Mutational analysis of a nanobody designed against hypoxanthine phosphoribosyltransferase

The target was hypoxanthine phosphoribosyltransferase, a purine salvage enzyme, from Planctomycetota. The site comprised a helix, a nearby strand and their adjoining loops, and the binder was a 126-residue nanobody (VHH).

Target sequence: MGSNHAASFRTIYTADQIQKRVSDLAADISRTLGGGDLLCLVVLRGGIFFGADLIRQLKGFDRIDIDFVRLASYAGIKSSGDVKIRGHLPPVAGCNVLVIEDLIDTGHTLTVLHQALLGVGAQSVRYAVLVNKPHRRRKEFKADFVAFDLKEDAYLVGYGMDYENNYRALTHIAAVDKK

Starting nanobody: QVQLVESGGGLVQAGGSLRLSCAASGRTSSIYAIGWFRQAQGKEREFVATILWESGRQYYTNSVKGRFTISRDDATNTVYLQMNSLKPEDTAIYYCAANSYLKRLGSNPRKLFIYWGQGTQVTVSS

Computed backbone of the complex, before any changes:
């Protein structure tokens, strides 16, 4: 570890705040979407803890299935499209899908995912997001369920979110101090 | 790697019909689904219909069910959208979209790509 690098963190959401909010969100999702089958599609790696905590509290569905997706963006030569879904997309045809994501700021990646899921036959696609940064939105993507709206411009770590692939296992969410 | 060319757009009176075509070329063996999206002025691009390549199963947005039919011609790698009982609300630029997913290479996961055509204008006058 070649660290001259001392990260300092400011707590943004405590573990208790997260657990309370995730519980309330699960109740809201259950009331709004309940009945029938649900496919929960967790966006890895950042969504792993939010997804696990949220899904286990969903109620009122006949069946809850769980699968995963990884998203990547890159520049390339194409007729169109500038974001790609990495890995195997599970069978979503005919499914009611709940996408579970840790962070949304510009909304572009989720807009592309939305189009892809519908384009391969998903019956419906809804979004549960742990942290929304509405001030960074370039496109008018709207998540259906949001745990936290963050109004400051901060780099977040913890509860699945990382800095240089570190700090995902923190039980709280913190901002990396850039000043 | 996949090129899509739309045709068949134009001006039509309400109640009329149009047939859109989307010809796919390039690495078409990797195509998983081809479908149509549309974008009306001032609105977000929205899903219209798709056909899954292997199974032939069709999916439609609710507002077009019973009026639009998606089909494919295996011989020409062309997908059609037959639009009947057109309404002014159907006025939009219609985009063909292909979802490409390589399923025949081993067990390794492959990236899913979306390729778009240039769009064709459909205008429905009252």
């Amino acid at each position: 570890m070649g660290s001259n690098h001392a990260a300092s963190f400011r707590t943004i959401y405590t573990a208790d705040q997260i657990q309370k909010r995730v519980s309330d969100l699960a109740a809201d999702i259950s009331r709004t979407l309940g009945g029938g089958d649900l496919l929960c599609l967790v966006v890895l790696r950042g969504g792993i803890f939010f997804g696990a905590d949220l899904i286990r509290q969903l109620k009122g569905f006949d069946r809850i299935d769980i699968d995963f997706v990884r998203l990547a963006s890159y520049a390339g030569i194409k007729s169109s499209g500038d974001v790609k879904i990495r890995g195997h997309l599970p069978p979503v045809a005919g499914c009611n899908v709940l996408v579970i994501e840790d962070l949304i700021d510009t909304g572009h990646t989720l807009t592309v995912l939305h189009q892809a899921l519908l384009g391969v036959g998903a019956q419906s696609v809804r979004y549960a997001v742990l942290v929304n940064k509405p001030h960074r939105r370039r496109k008018e993507f709207k998540a259906d369920f949001v745990a936290f709206d963050l109004k400051e411009d901060a780099y977040l770590v913890g509860y699945g979110m990382d800095y240089e692939n570190n700090y995902r296992a923190l039980t709280h969410i913190a901002a990396v101090d850039k000043k | 790697q996949v090129q899509l060319v739309e045709s068949g757009g134009g001006l039509v009176q309400a109640g009329g019909s149009l047939r859109l075509s989307c010809a796919a070329s390039g690495r078409t063996s990797s195509i998983y689904a081809i479908g149509w999206f549309r974008q009306a002025q001032g609105k977000e691009r929205e899903f219209v219909a798709t056909i899954l390549w292997e199974s032939g199963r069709q999916y439609y947005t609710n507002s077009v069910k019973g009026r639009f039919t998606i089909s494919r011609d295996d011989a020409t790698n062309t997908v059609y959208l037959q639009m009947n009982s057109l309404k002014p609300e159907d006025t939009a630029i219609y985009y063909c979209a292909a979802n490409s997913y390589l399923k025949r290479l081993g067990s390794n996961p492959r990236k899913l790509f979306i390729y778009w055509g240039q769009g064709t204008q459909v205008t429905v006058s009252s």

Residues were numbered sequentially along each chain, without an antibody numbering scheme. Initially, nanobody Tyr32, Ala33, Thr50, Leu52 and Asn99 gathered around target Gly119 and Val120 at the end of the helix, while framework residues Phe37, Phe47 and Trp116 met target Gln115, Leu118 and Ser80. All mutations were in the nanobody, and each mutant was compared with the parent sequence, the best design at that point. Every structure and every effect described here was computed, and none was measured.

1. Tyr32Met/Leu112Trp replaced a CDR1 residue lying against target Val120 and a CDR3 residue touching target Ile85. The mutant ranked far worse than the parent sequence. No reliable binding arrangement emerged. The indole may have been too bulky beside the target strand, although loss of the tyrosine ring could also have contributed.

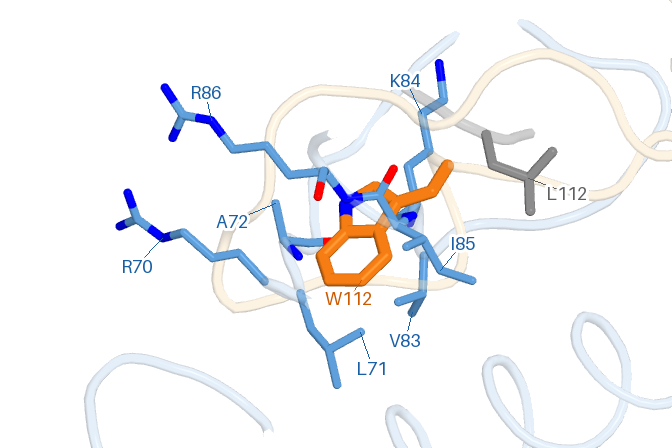
Leu112Trp superposed on the parent pose near target Val83, Lys84 and Ile85, with the old side chain gray, the new one orange and target residues blue, as in all close-ups. These views use one predicted model apiece and draw its polar contacts as dashes; the description keeps to bonds found in a majority of the models.

2. Asn99Val altered a CDR3 residue that rested on target Val120. It was predicted to be beneficial, and the mutant became the parent sequence. Val99 touched both target Gly119 and Val120, and nanobody Phe37 also reached Gly119. A compact hydrocarbon side chain probably suited this nonpolar patch better than an amide with unsatisfied hydrogen-bonding groups.

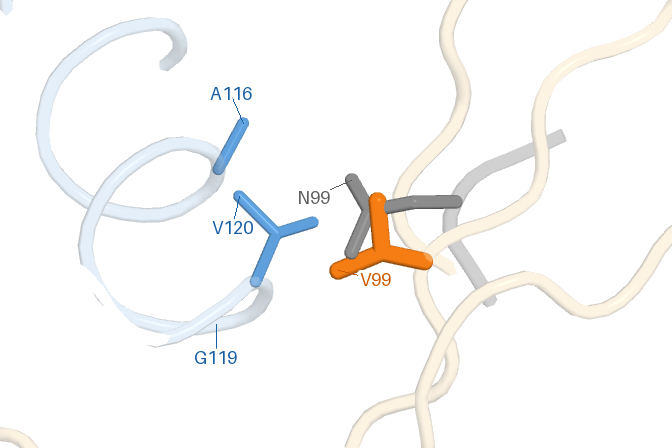
Asn99Val with target Ala116, Gly119 and Val120.

3. Leu52Met/Tyr101Asp changed a CDR2 contact with target Val120 and a CDR3 residue that, in the new parent, hydrogen-bonded to the backbone of target Leu89. This pair ranked worse. Met52 still reached Val120, whereas Asp101 made no lasting contact. Aspartate was plausibly too short to stand in for tyrosine, but the two effects were not separated.

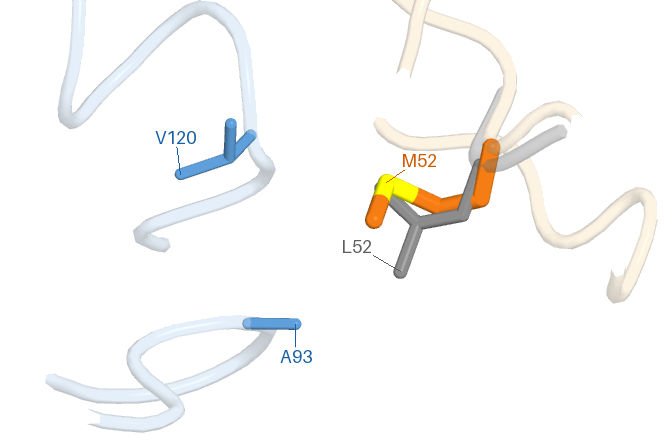
Leu52Met with target Ala93 and Val120.

4. Ala33Val/Tyr59Phe enlarged a CDR1 residue that grazed target Gly119 and Val120, and removed the hydroxyl from a CDR2 ring lying on target Ala93, Gly94 and Gly121. The combination was predicted to be strongly deleterious. The nanobody could not be placed with confidence, leaving crowding by the branched valine and loss of the hydroxyl as possible causes.

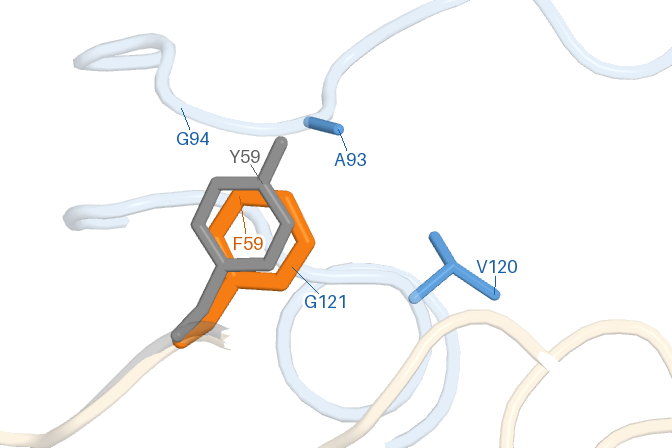
Tyr59Phe superposed on the parent pose, with target Ala93, Gly94, Val120 and Gly121.

5. Tyr59Asn/Tyr101Arg exchanged two tyrosines, the first covering target Ala93, Gly94 and Gly121 and the second bonded to the backbone of target Leu89. The result ranked far worse, and no dependable complex was obtained. Removing both rings may have withdrawn support from separate parts of the site at once.

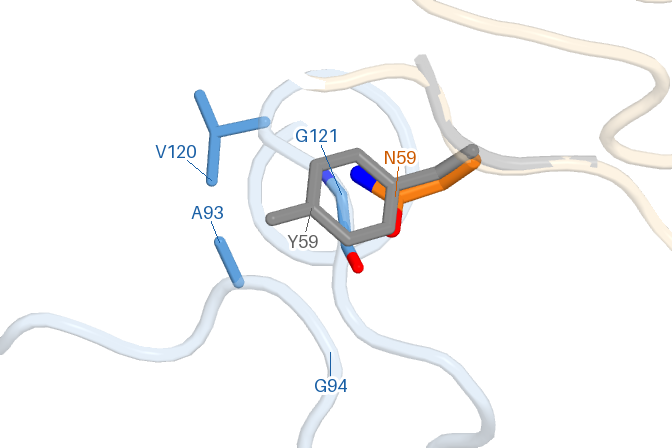
Tyr59Asn superposed on the parent pose, with target Ala93, Gly94 and Gly121.

6. Leu112His affected a residue that formed a backbone-to-backbone hydrogen bond with target Val83 and nestled among target Ile85, Leu89 and Ala116. This single mutation was predicted to be very harmful. The binding geometry became uncertain, presumably because a polar imidazole was a poor match for the aliphatic surface between strand and helix.

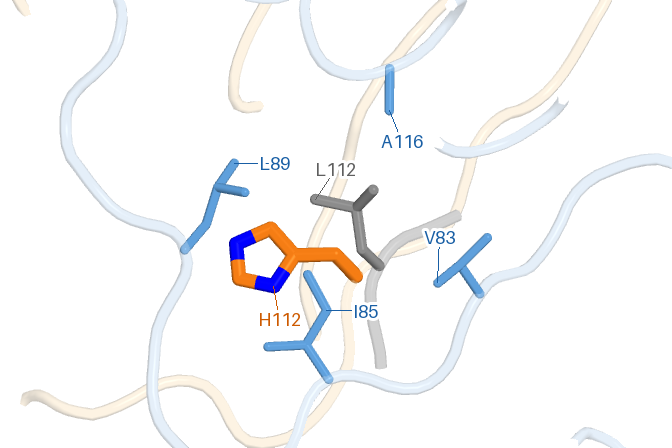
Leu112His superposed on the parent pose, with target Val83, Ile85, Leu89 and Ala116.

7. Thr50Gln lengthened a CDR2 side chain that touched target Gly119 and hydrogen-bonded to its backbone. It ranked far worse and yielded no trustworthy model of the complex. Glycine allows a partner to approach the main chain closely, and glutamine, although able to form hydrogen bonds, was probably too long for that spacing.

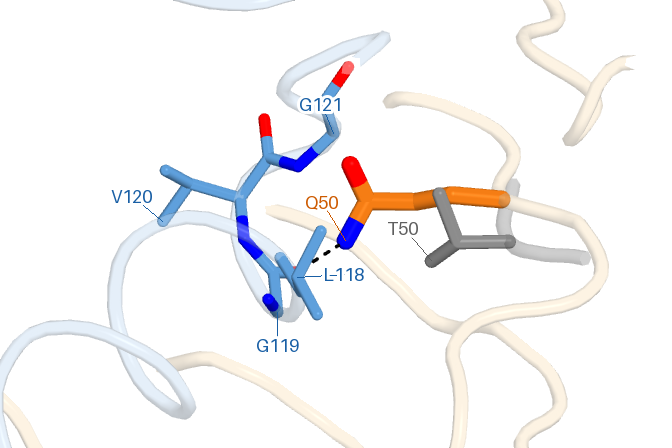
Thr50Gln with target Leu118, Gly119, Val120 and Gly121.

8. In Leu52Phe/Leu112Ile, the first leucine had contacted target Val120, and the second target Val83, Ile85, Leu89 and Ala116. A strongly deleterious effect was predicted, with no well-defined interface. Both replacements were hydrophobic, which suggested that shape mattered at one or both positions: phenylalanine adds bulk, and isoleucine branches closer to the backbone.

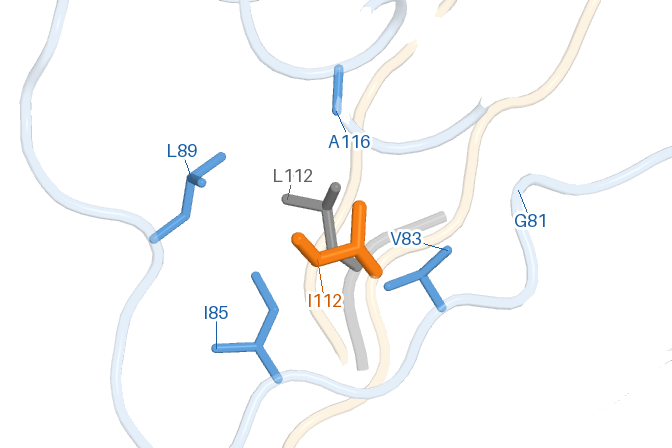
Leu112Ile with target Val83, Ile85, Leu89 and Ala116.

9. Tyr101Arg/Phe113Tyr replaced the tyrosine bonded to the backbone of target Leu89 and added a hydroxyl to the CDR3 ring resting against target Asp82. The mutant ranked far worse. Its position on the target was unresolved, so contacts could not show which mutation was responsible.

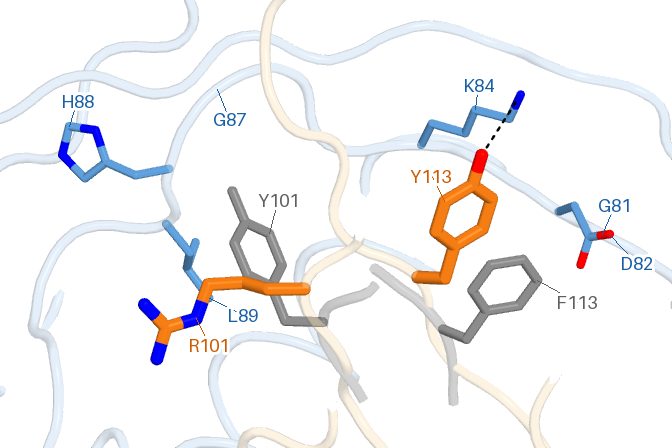
Tyr101Arg/Phe113Tyr with target Asp82, Lys84, Gly87, His88 and Leu89.

10. Ala33Ser/Lys111Gln changed the alanine that brushed target Gly119 and Val120, together with a CDR3 lysine lying against the similarly charged target Lys84. The pair was predicted to be helpful and was carried forward. Ser33 hydrogen-bonded to the backbone of Gly119, while Gln111 kept the Lys84 contact without a positive charge. The added bond, relief of repulsion, or both could have accounted for the gain.

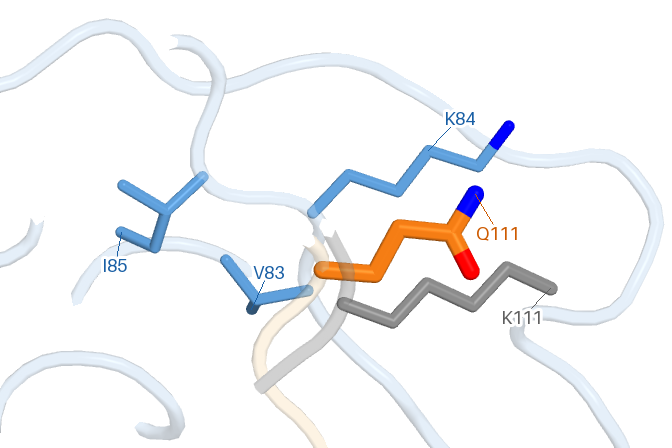
Lys111Gln with target Val83, Lys84 and Ile85.

11. Arg110Asn shortened a CDR3 residue that made only glancing contact with target Ile85, Arg86 and Gly87. This mutant ranked better and became the parent sequence. Asn110 formed a main-chain hydrogen bond with the Ile85 backbone and also bonded to the backbone of Gly87. The backbone of nanobody Ser107 gained a bond to target Arg86, and nanobody Pro109 and Val99 reached target Ala72 and Ala116, respectively. Contacts of nanobody Glu44, Gln111 and Leu112 with target Glu140, Lys84 and Leu89, respectively, were lost. A smaller, neutral residue near target Arg86 probably let CDR3 settle along the strand.

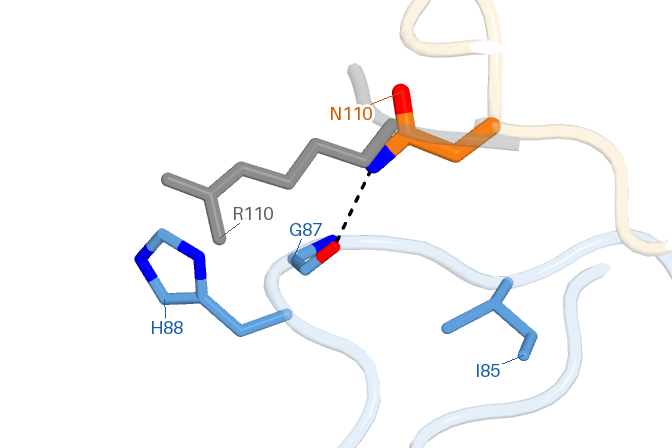
Arg110Asn with target Ile85, Gly87 and His88.

12. Ile114Tyr introduced a ring where CDR3 met target Val112, Gln115 and Ala116 on the helix. It was predicted to be strongly deleterious. Tyr114 touched Ala116 and bonded to its backbone, but the nanobody shifted. Its Glu44 gained a salt bridge to target Lys139, and its Phe47 gained contacts with target Gln115 and Gly119. However, its Val99 left target Ala116 and Gly119, and its Tyr101 lost a bond to target Gly87. The larger side chain apparently displaced interactions worth more than those it created.

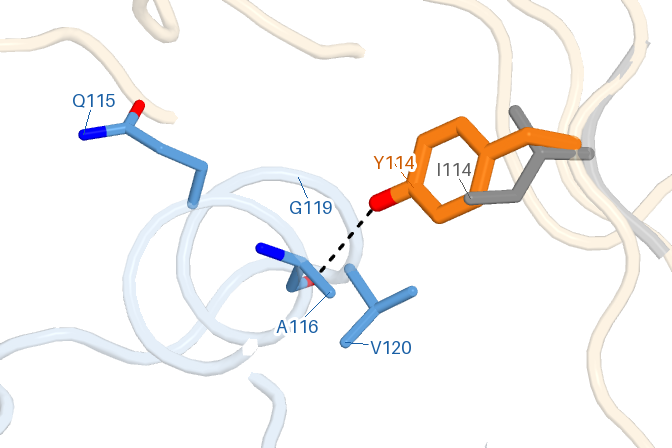
Ile114Tyr with target Gln115, Ala116, Gly119 and Val120, the parent superposed on the mutant pose.

13. Ser33Asn substituted an amide for the hydroxyl bonded to the backbone of target Gly119. The mutant ranked far worse, and no convincing complex was predicted. Together with the earlier valine-containing mutant, this suggested that position 33 had room for little more than alanine or serine.

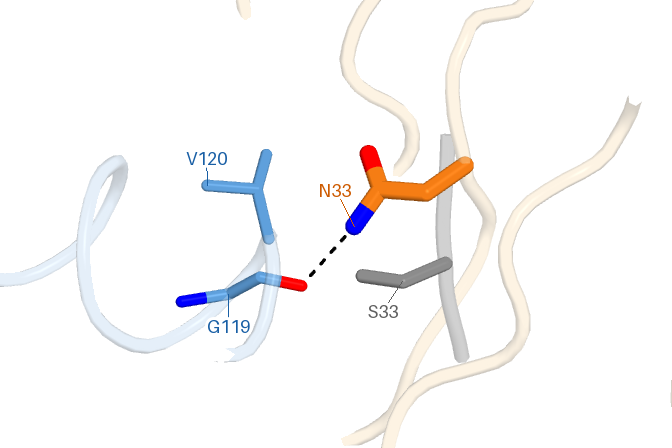
Ser33Asn with target Gly119 and Val120.

14. Tyr101Arg/Leu112Met replaced a tyrosine that now lay on target Leu89 and bonded to the backbone at target Gly87 and Leu89, and a leucine that paired with target Val83 and touched target Ile85 and Ala116. The combination was predicted to be very harmful. In a shifted complex, Arg101 bonded to target His88, while Met112 touched Leu89 and paired its backbone with Ile85 instead. Nanobody Gln111 regained target Lys84, but the contacts that nanobody Val99, Ser107 and Pro109 had acquired in mutant 11 disappeared. Either mutation may have disturbed the alignment of CDR3 with the strand.

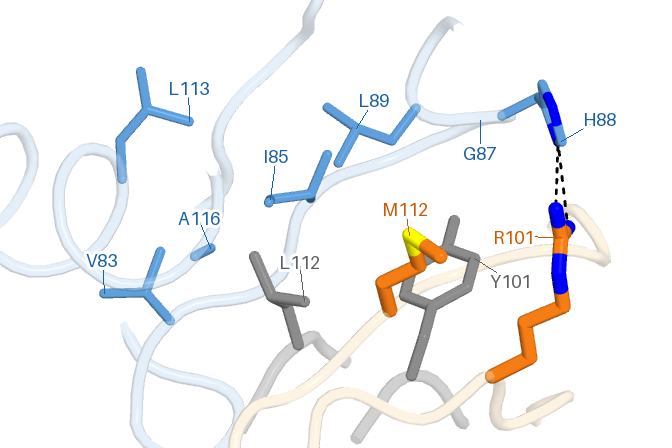
Tyr101Arg/Leu112Met with target Val83, Ile85, Gly87, His88, Leu89 and Ala116.

15. Tyr101Arg/Ile114Asp placed charges at positions that had contacted target Gly87 and Leu89 in the loop and target Val112, Gln115 and Ala116 in the helix. It ranked far worse, with no reliable placement on the target. Burying aspartate against a largely nonpolar surface was probably costly, although Tyr101Arg, common to several poorly ranked pairs, may also have contributed.

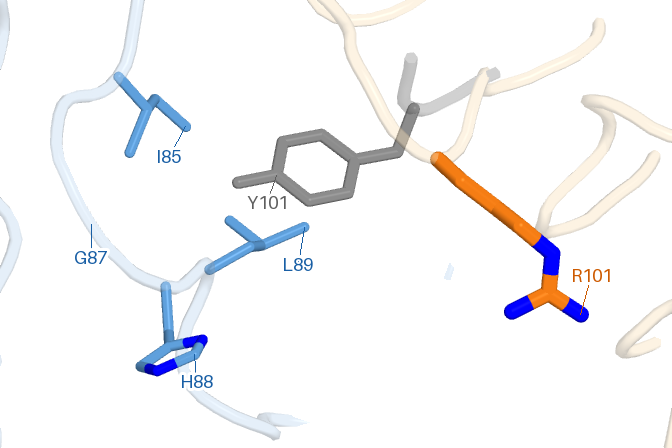
Tyr101Arg superposed on the parent pose, with target Ile85, Gly87, His88 and Leu89.

16. Tyr59Ile removed the ring spanning target Ala93, Gly94 and Gly121. The mutation was predicted to be deleterious. Of those contacts, Ile59 retained only Gly121. The backbone of nanobody Tyr60 bonded to target Gln123 and nanobody Leu112 regained target Leu89, but nanobody Phe37 and Val99 lost target Gln115 and Ala116, respectively. A flat ring probably covered these small loop residues better than a branched chain could.

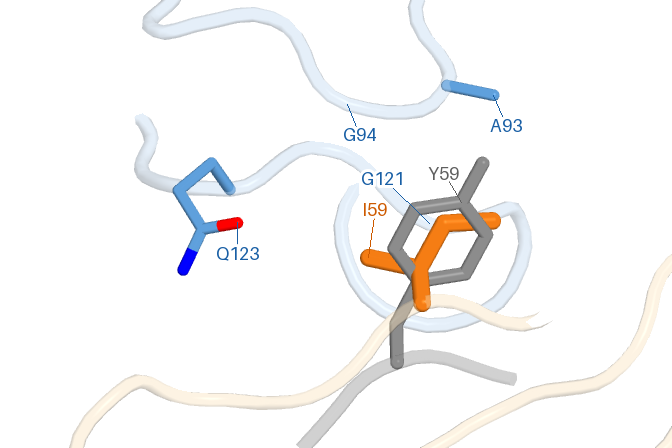
Tyr59Ile with target Ala93, Gly94, Gly121 and Gln123.

17. Thr50Gln recurred in the updated parent sequence, where threonine still touched target Gly119 and bonded to its backbone. Again the mutant ranked far worse and lacked a credible binding geometry. The same result in two backgrounds supported a local need for a short side chain.

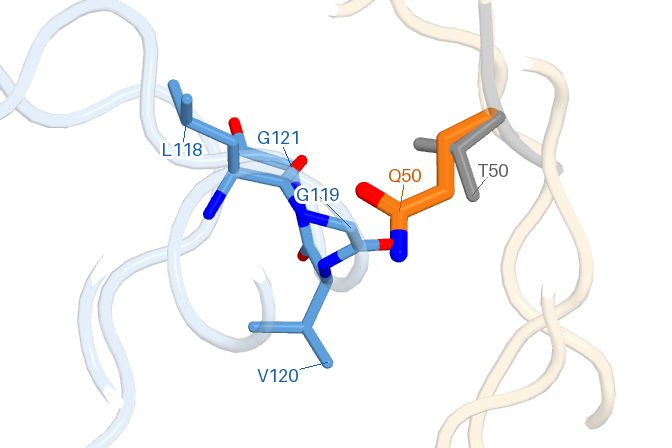
Thr50Gln superposed on the parent pose, with target Leu118, Gly119, Val120 and Gly121.

18. Leu52Trp enlarged the CDR2 side chain resting on target Val120. It was predicted to be harmful. Trp52 reached target Ala93 and hydrogen-bonded to the backbone of Val120. These contacts did not readily explain the decline, though they may have been a poor exchange for the aliphatic packing of leucine against valine.

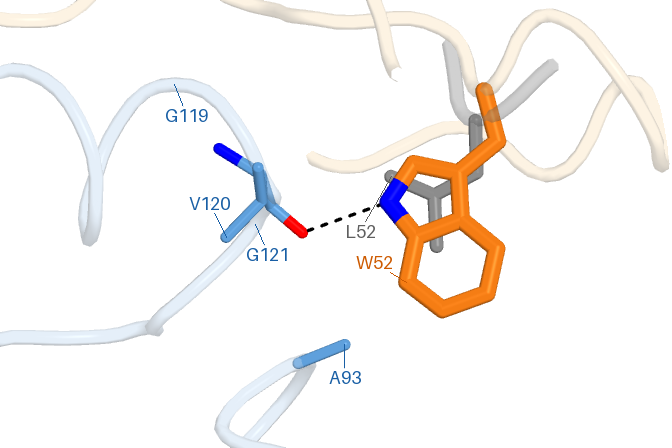
Leu52Trp with target Ala93, Gly119, Val120 and Gly121.

The best design was mutant 11, which carried Ala33Ser/Asn99Val/Arg110Asn/Lys111Gln. It ranked far better than the starting nanobody, and its interface was predicted with moderate confidence.

Final nanobody: QVQLVESGGGLVQAGGSLRLSCAASGRTSSIYSIGWFRQAQGKEREFVATILWESGRQYYTNSVKGRFTISRDDATNTVYLQMNSLKPEDTAIYYCAAVSYLKRLGSNPNQLFIYWGQGTQVTVSS

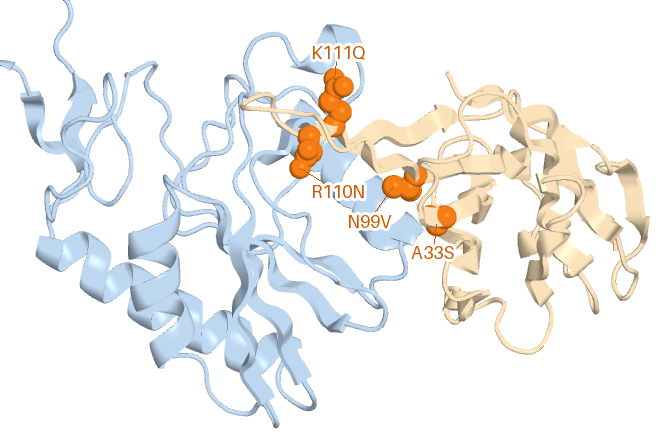
The whole final complex, with the target pale blue, the nanobody pale orange and side chains that differ from the start as orange spheres.

Around target Gly119 and Val120, the predictions favored compact nanobody side chains: Ser33 and Thr50 to hydrogen-bond to the backbone, and Val99 and Leu52 for nonpolar packing. Nanobody Ile114 and the framework aromatics covered the rest of the helical face. On the target loops, the favored design kept Tyr59 as a flat cover and Tyr101 as a partner for the backbone, although Tyr101 was never mutated alone.

Along the target strand, the predictions favored backbone pairing by CDR3, with a short, neutral Asn110 and an aliphatic Leu112 facing target Ile85 and Ala116. A neutral residue at nanobody position 111 also appeared suitable, but its effect was not separated from that of Ser33. The predictions disfavored larger side chains at nanobody positions 33, 50, 52 and 114, a polar ring at 112, loss of the ring at 59 and, more tentatively, positive charge near target Lys84 and Arg86.